User: An exposed tryptophan sits among the helices of my target, an archaeal HEPN domain-containing protein. How does my nanobody meet that surface?

Target: MKGYEECMGNGLLRKIPPSRQKAGESMKAAKNWIGEAEKNIQNQTFNSSVISSYLAMFHSARSILFKDGVREKSHFCIARYLEEKYAKPGSLEQKWIDLLDYYRDLRHERPIQHKFFH

Starting nanobody: QVQLVESGGGLVQTGDSLRLSCAASGRTSFLINLGWFRQAPGKERELVAAINLFLDSTYYADFAKGRFTISRDNAKNMLYLRMSSLKPEDTAVYYCAASPILPLTLPANQYQYWGQGTQVTVSS

Modelled complex:
Amino acid sequence: MKGYEECMGNGLLRKIPPSRQKAGESMKAAKNWIGEAEKNIQNQTFNSSVISSYLAMFHSARSILFKDGVREKSHFCIARYLEEKYAKPGSLEQKWIDLLDYYRDLRHERPIQHKFFH
Amino acid sequence: QVQLVESGGGLVQTGDSLRLSCAASGRTSFLINLGWFRQAPGKERELVAAINLFLDSTYYADFAKGRFTISRDNAKNMLYLRMSSLKPEDTAVYYCAASPILPLTLPANQYQYWGQGTQVTVSS
Repeated sequence: MKGYEECMGNGLLRKIPPSRQKAGESMKAAKNWIGEAEKNIQNQTFNSSVISSYLAMFHSARSILFKDGVREKSHFCIARYLEEKYAKPGSLEQKWIDLLDYYRDLRHERPIQHKFFH
Repeated sequence: QVQLVESGGGLVQTGDSLRLSCAASGRTSFLINLGWFRQAPGKERELVAAINLFLDSTYYADFAKGRFTISRDNAKNMLYLRMSSLKPEDTAVYYCAASPILPLTLPANQYQYWGQGTQVTVSS
């Protein structure tokens, strides 16, 4: 498994100026995805609900990176950053990293399909 | 890979209390939305109560408010439903269910894992 050091060495995690504004915009996006999931939960498929749940968590994670002045180039590497800088020191429970990884894996294995019946 | 097993059902009288237990095993770390459903004969499954471990929140159906309590023991990987002031209308098969989906109140088709159910019968 590739880890935090490989993400840094390959340029998939990059330093940027810290930004509270971008962190705030990402948290707003996360809340919007939760809100849309709640509105549609009765009528959407399980796989669509996984995608919405993933996007909410992803934008919450990205908010942390913007606050820290880090930009990810890979969804895999955002999880590795949080694992190294937050989970290992004990500031974040590892199970949230595992959940983010689980959602990402499901999203890649089962592309979204939309079907209309007339 | 994930198993849920309910226990604690039985025959009780109106006004009694009962605690249902749900033991989870396997890869459960991503199952953040845990719930109890019930199904009476000839009716659809209905959500009784739910707990979301990520949002740190709980939900109770109107018929359950003030009478039922959902709780979690993380060390034992157990989910509980304590039911008090039981009524004949509470007679049903009770199911434990788990899901990785974020919204707190989910319809049954959004739960990925289910137990086999435990019968609760409340007599007059």

Reply: All structures and binding effects here are computed predictions, not measurements. Numbering is sequential along each chain, without an antibody scheme.

That tryptophan, target W96, lies against binder I32 in CDR1 and F54 in CDR2, while binder F30 meets target Y102. CDR3 covers the rest of the site. Binder P100 and I101 sit against target F46, and the backbones of binder P100 and L102 hydrogen-bond to target Y103 and S53, respectively. Binder L106, P107 and Q110 gather around target I41.

User: What does S29N do in CDR1?

Reply: Computed binding is about unchanged. Binder S29 only grazes target K95 and D98, whereas the longer asparagine hydrogen-bonds to D98. Binder L102 also picks up target I34. An exposed hydrogen bond competes with water, which may explain the lack of benefit. The starting design remains the incumbent, the best so far, on which each mutant is built.

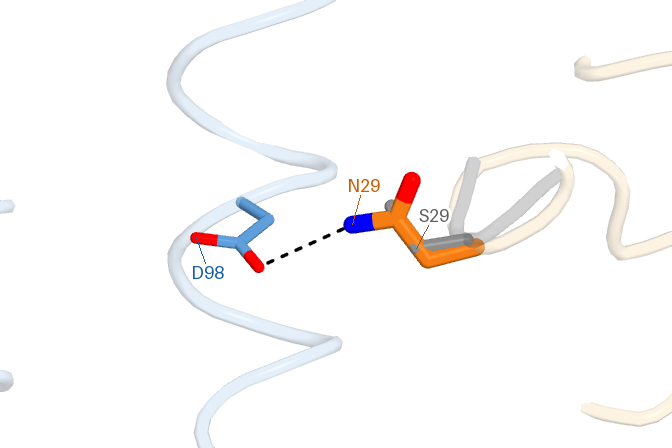
Binder mutation S29N is shown near target D98, with the old side chain gray, the new one orange and the target residue blue. These views use one predicted model apiece and draw its polar contacts as dashes; the discussion ignores those that don't recur across predictions.

User: What about L102K with P103A in CDR3?

Reply: This mutant is far less likely to bind, by the model. In the incumbent, binder L102 rests on target S53, and binder P103 on target A37 and E38. The mutant has no reliable placement. Burying a charge or loosening the loop could be responsible, but the pair does not separate them.

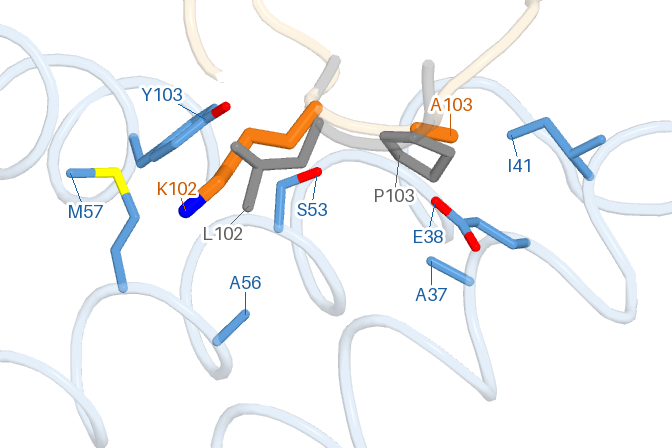
Binder L102K and P103A appear with target residues including A37, E38 and S53.

User: And I101H with L102M?

Reply: Computed binding goes down sharply. Binder I101 normally fits against target F46, S49 and V50, with binder L102 on target S53, and the model cannot confidently dock the mutant. A polar histidine may suit that largely greasy patch poorly, though the methionine could contribute.

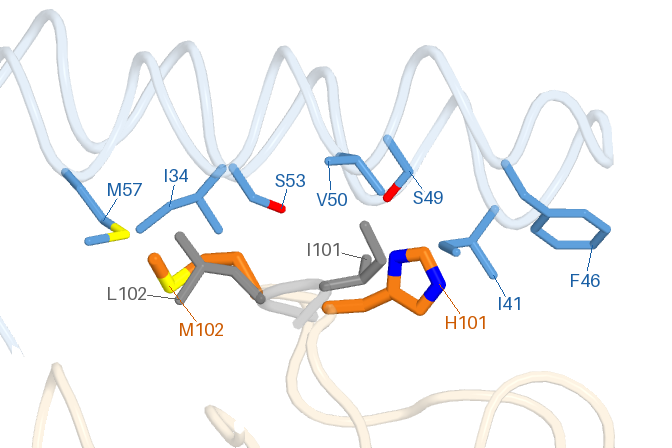
Binder I101H and L102M appear with target F46, S49, V50 and S53, among others.

User: How do F30W and P100M fare together?

Reply: They are about level with the incumbent by the score, and are not kept. Binder W30 retains target Y102 and adds L99. Binder M100 keeps the proline's contacts and extends its packing to target V50, Y103 and L106. However, binder Q112 loses its hydrogen bond to target Y102, and binder R72 approaches the like-charged target K95, so gains and costs may cancel.

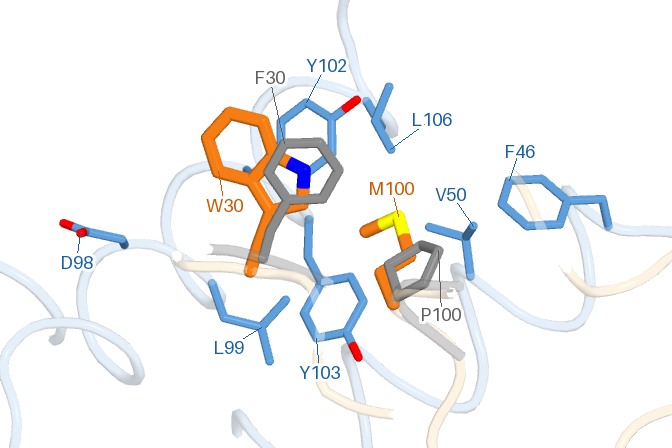
Binder P100M and F30W are drawn with target residues including F46, V50, L99 and Y102.

User: What happens with P103G?

Reply: It is inferior by the score. The binder's proline lies against target A37 and E38, while glycine holds no lasting contact, although binder L104 now reaches target E38. Removing the ring probably costs both packing and loop stiffness.

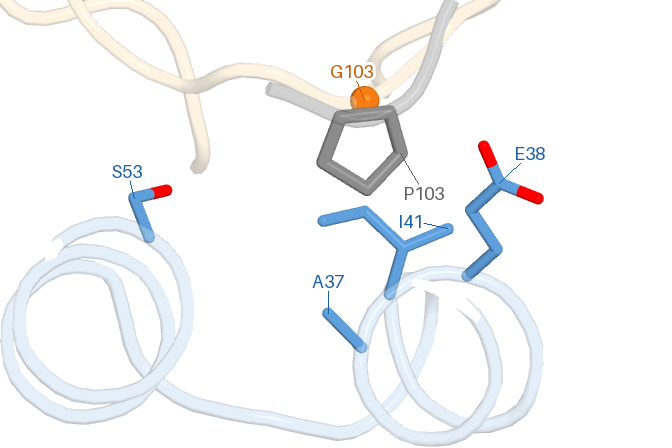
Binder P103G is shown beside target A37, E38, I41 and S53.

User: And F30L?

Reply: The mutant is about as likely to bind, by the model, and the incumbent stays. Leucine meets target Y102 as phenylalanine does, and binder R27 joins it there. This suggests that binder position 30 does not need an aromatic ring.

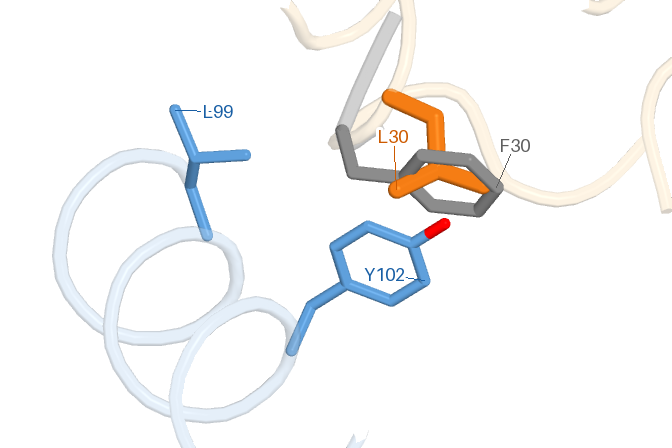
Binder F30L is shown beside target L99 and Y102.

User: What if F30L comes with I32K?

Reply: Computed binding goes down steeply. Binder F30 originally touches target Y102, and binder I32 nestles against target W96 and L99, but no dependable complex emerges for the mutant. Since F30L alone is neutral, I32K is the likely cause, presumably because it puts a charge against hydrophobic side chains.

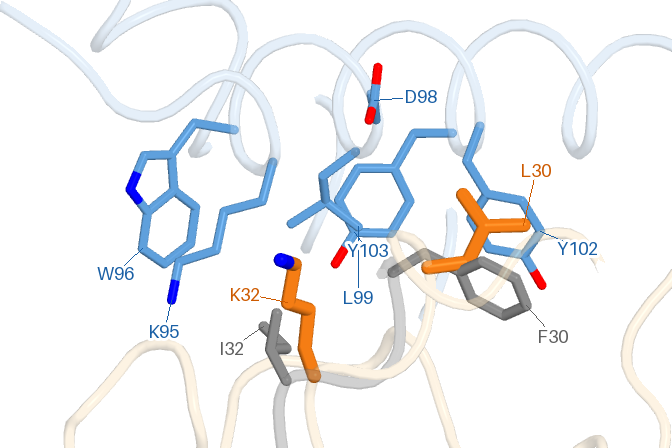
Binder I32K and F30L appear with target residues including W96, L99 and Y102.

User: How about P100A with L102T?

Reply: That pair is less likely to bind, by the model. Binder A100 lies against target Y102 and Y103 but gives up the proline's contact with target F46. Binder T102 adds a hydrogen bond to target S53, and both backbone bonds survive. Binder L53 and F54 also gain contact with target W96 and I34, respectively. The smaller side chains may surrender more hydrophobic burial than these gains repay.

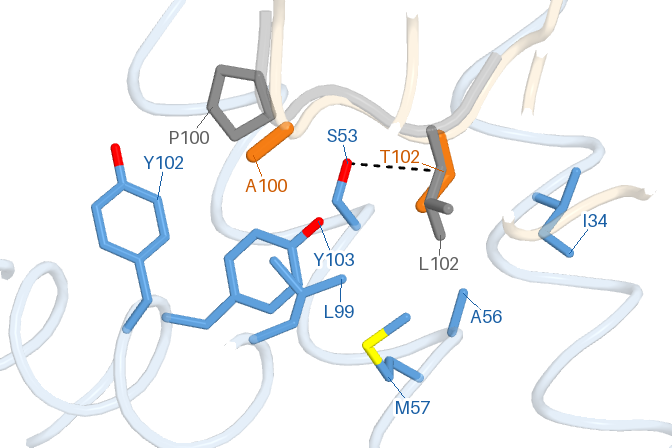
Binder P100A and L102T appear with target S53, Y102 and Y103, among others.

User: What does P100I do?

Reply: Computed binding holds about steady, so the proline stays. Isoleucine preserves the packing on target F46 and Y102 and the backbone bond to target Y103, and now leans on Y103 too. Binder F30 gains target D98, while binder Q112 loses its hydrogen bond to target Y102, possibly an even trade.

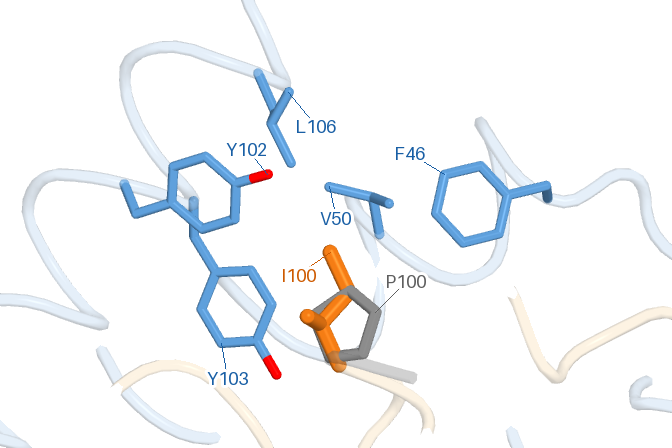
Binder P100I is drawn with target F46, V50, Y102, Y103 and L106.

User: And F54W with L104H?

Reply: This mutant is superior by the score and becomes the incumbent. Binder W54 keeps target M57 and W96 and also reaches I34. Binder H104 brushes target E38, where leucine has no stable contact. Binder L102 gains target I34 and M57, and binder P103 also gains I34. Fuller packing between CDR2, CDR3 and the target is a plausible reason, but neither mutation can be credited alone.

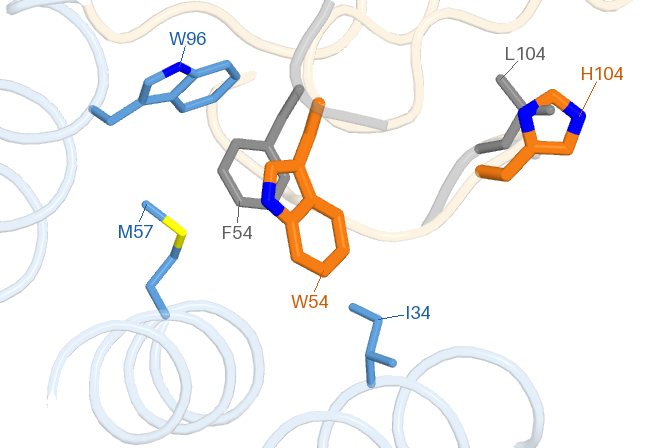
Binder F54W and L104H are shown with target I34, M57 and W96.

User: On that background, what about I32K with L53F?

Reply: It is far inferior by the score. In the incumbent, binder I32 sits on target W96 and L99, and binder L53 skims target K95 and W96. The mutant cannot be placed with confidence. This echoes the earlier lysine at binder position 32, although L53F may add a cost.

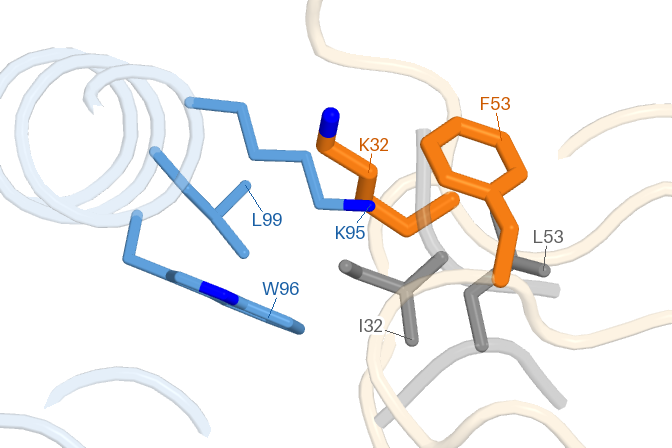
Binder I32K and L53F are shown with target K95, W96 and L99.

User: What about S29V with I101V?

Reply: Computed binding goes up, and both mutations join the incumbent. Binder S29, which in this background hydrogen-bonds to target D98, gives way to a valine resting on target K95. Binder V101 keeps the isoleucine's partners, target F46, S49 and V50. Binder F30 gains target D98, and the backbone of binder H104 bonds to target E38. Meanwhile binder P103 leaves target I34 and A37, and binder Q112 loses its bond to target Y102. CDR3 may settle more comfortably, but either mutation could drive the gain.

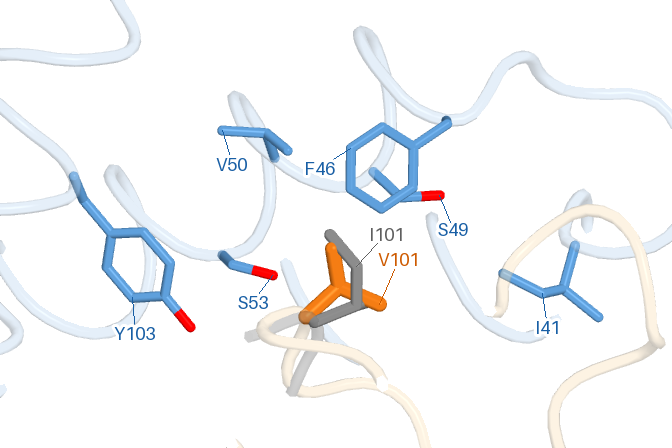
Binder I101V appears with target residues including F46, S49 and V50.

User: How do I32Y and W54D fare?

Reply: They make the nanobody much less likely to bind, by the model. Binder I32 and W54 both press on target W96 in the incumbent, and the mutant finds no convincing pose. Tyrosine may be too bulky there, and aspartate replaces a broad ring with a small charged group. Either could disrupt the patch.

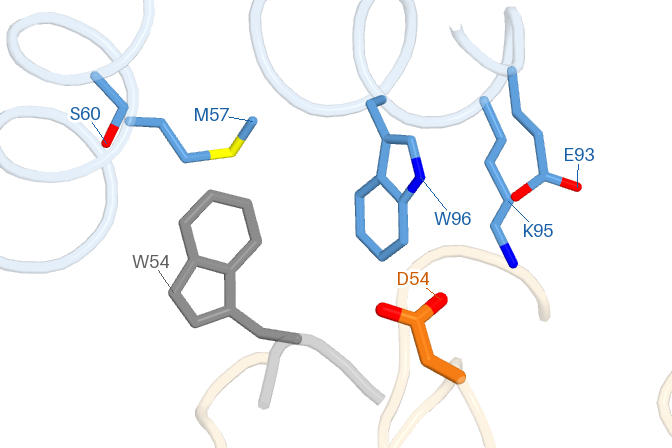
Binder W54D is laid onto the earlier design's pose near target M57, S60, E93, K95 and W96.

User: What does P100I do in the present incumbent?

Reply: It is superior by the score and is carried forward. As before, isoleucine keeps target F46, Y102 and the backbone bond to Y103, while adding packing on Y103. The same mutation is neutral in the starting design. One possible difference is that the bond from binder Q112 to target Y102 is already gone, so the extra packing no longer comes at that price.

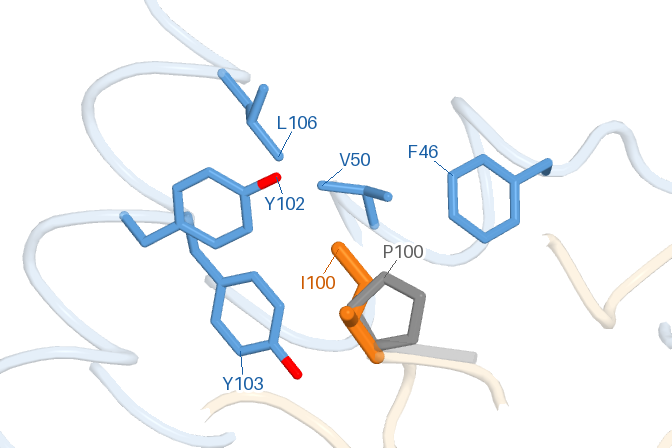
Binder P100I is shown among target F46, V50, Y102, Y103 and L106.

User: And S99D?

Reply: Computed binding goes down a long way. Binder S99 makes only glancing contact with target F46, yet the aspartate mutant has no trustworthy pose. A charge beside that aromatic ring may be costly, or it may reshape CDR3. The contacts cannot settle this.

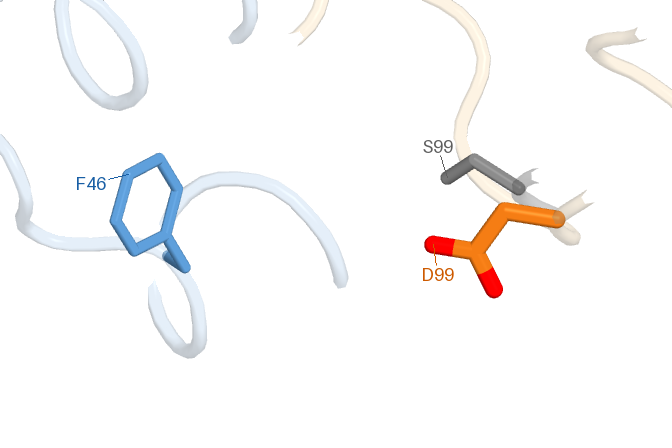
Binder S99D is shown beside target F46.

User: What about L53E with V101I?

Reply: This mutant is greatly inferior by the score. Binder L53 grazes target W96, and glutamate only grazes target K95 and W96, without forming a salt bridge. Binder I101 touches the same residues as valine. Binder H104 loses its hydrogen bonds to target E38, and binder P103 trades target I41 for A37, although binder Q110 gains a bond to the backbone of target I41. The larger isoleucine may nudge CDR3, but the glutamate could matter as much.

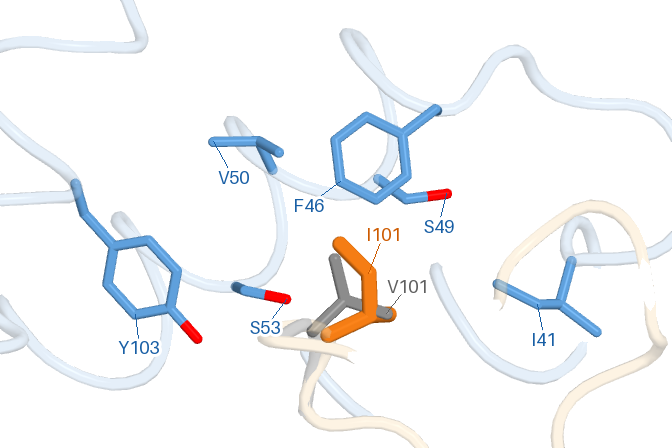
Binder V101I appears with target I41, F46, S49 and V50, among others.

User: How about V29I with P103A?

Reply: It is far less likely to bind, by the model. Binder I29 stays on target K95, while binder A103 keeps target E38 but loses I41. The pose shifts, taking binder I100's packing off target Y102 and Y103, and binder V101 off target F46. New contacts, including binder W54 on target S60, do not compensate. Given P103G, losing the proline is the likelier cause, though it is not isolated here.

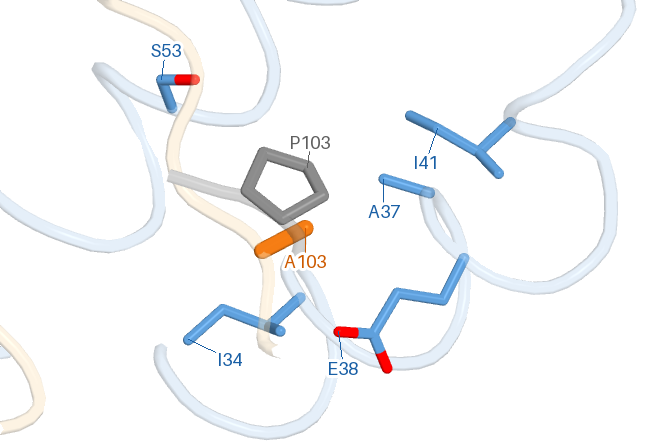
Binder P103A is drawn with target I34, A37, E38, I41 and S53.

User: And L53R with V101I?

Reply: Computed binding goes down. Where binder L53 skims target W96, arginine brings a positive charge near target K95. Binder I101 keeps the valine's partners, and binder Q110 again bonds to the backbone of target I41. Binder P103 loses target I41, and binder H104 loses its backbone bond to target E38. These losses recur in both V101I mutants, hinting that isoleucine displaces the loop. Repulsion alone cannot explain both outcomes, since the glutamate mutant fares even worse.

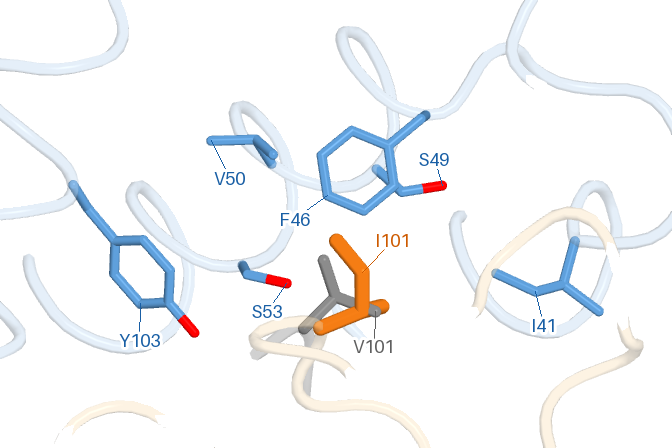
Binder V101I is drawn with target residues including I41, F46, S49 and V50.

User: Which design is best overall?

Reply: The incumbent carrying S29V, F54W, P100I, I101V and L104H is far superior to the start by the score, and its predicted interface is confident.

Final nanobody: QVQLVESGGGLVQTGDSLRLSCAASGRTVFLINLGWFRQAPGKERELVAAINLWLDSTYYADFAKGRFTISRDNAKNMLYLRMSSLKPEDTAVYYCAASIVLPHTLPANQYQYWGQGTQVTVSS

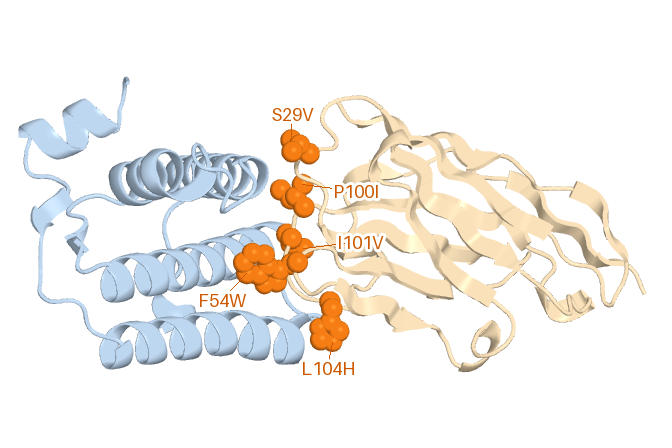
The whole final complex shows the target in pale blue and the binder in pale orange, with side chains that differ from the start as orange spheres.

User: What does this target want from a binder?

Reply: The predictions favor hydrophobic cover over its aromatic patches. Binder I32 and W54 flank target W96, reaching L99 and M57 respectively. Branched binder I100 and compact V101 share target F46, with I100 also on target Y102 and Y103. Binder V29 rests on target K95, and binder position 30 appears tolerant of different sizeable hydrophobic side chains.

Further along CDR3, they favor binder L102 on target I34 and S53, a rigid P103 against target E38 and I41, and H104 hydrogen-bonded to target E38. Backbone hydrogen bonds from binder positions 100 and 102 help hold the loop. Binder L106, P107 and Q110 surround target I41, though no mutant tests them.

The predictions disfavor charge at binder positions 32 and 99, and removal of binder P103. Mutants with charges at binder 53, 54 or 102, or histidine at 101, also fare poorly, though only paired mutations show this. Extra contacts alone do not ensure a predicted gain, and a side chain's value can depend on the mutations around it.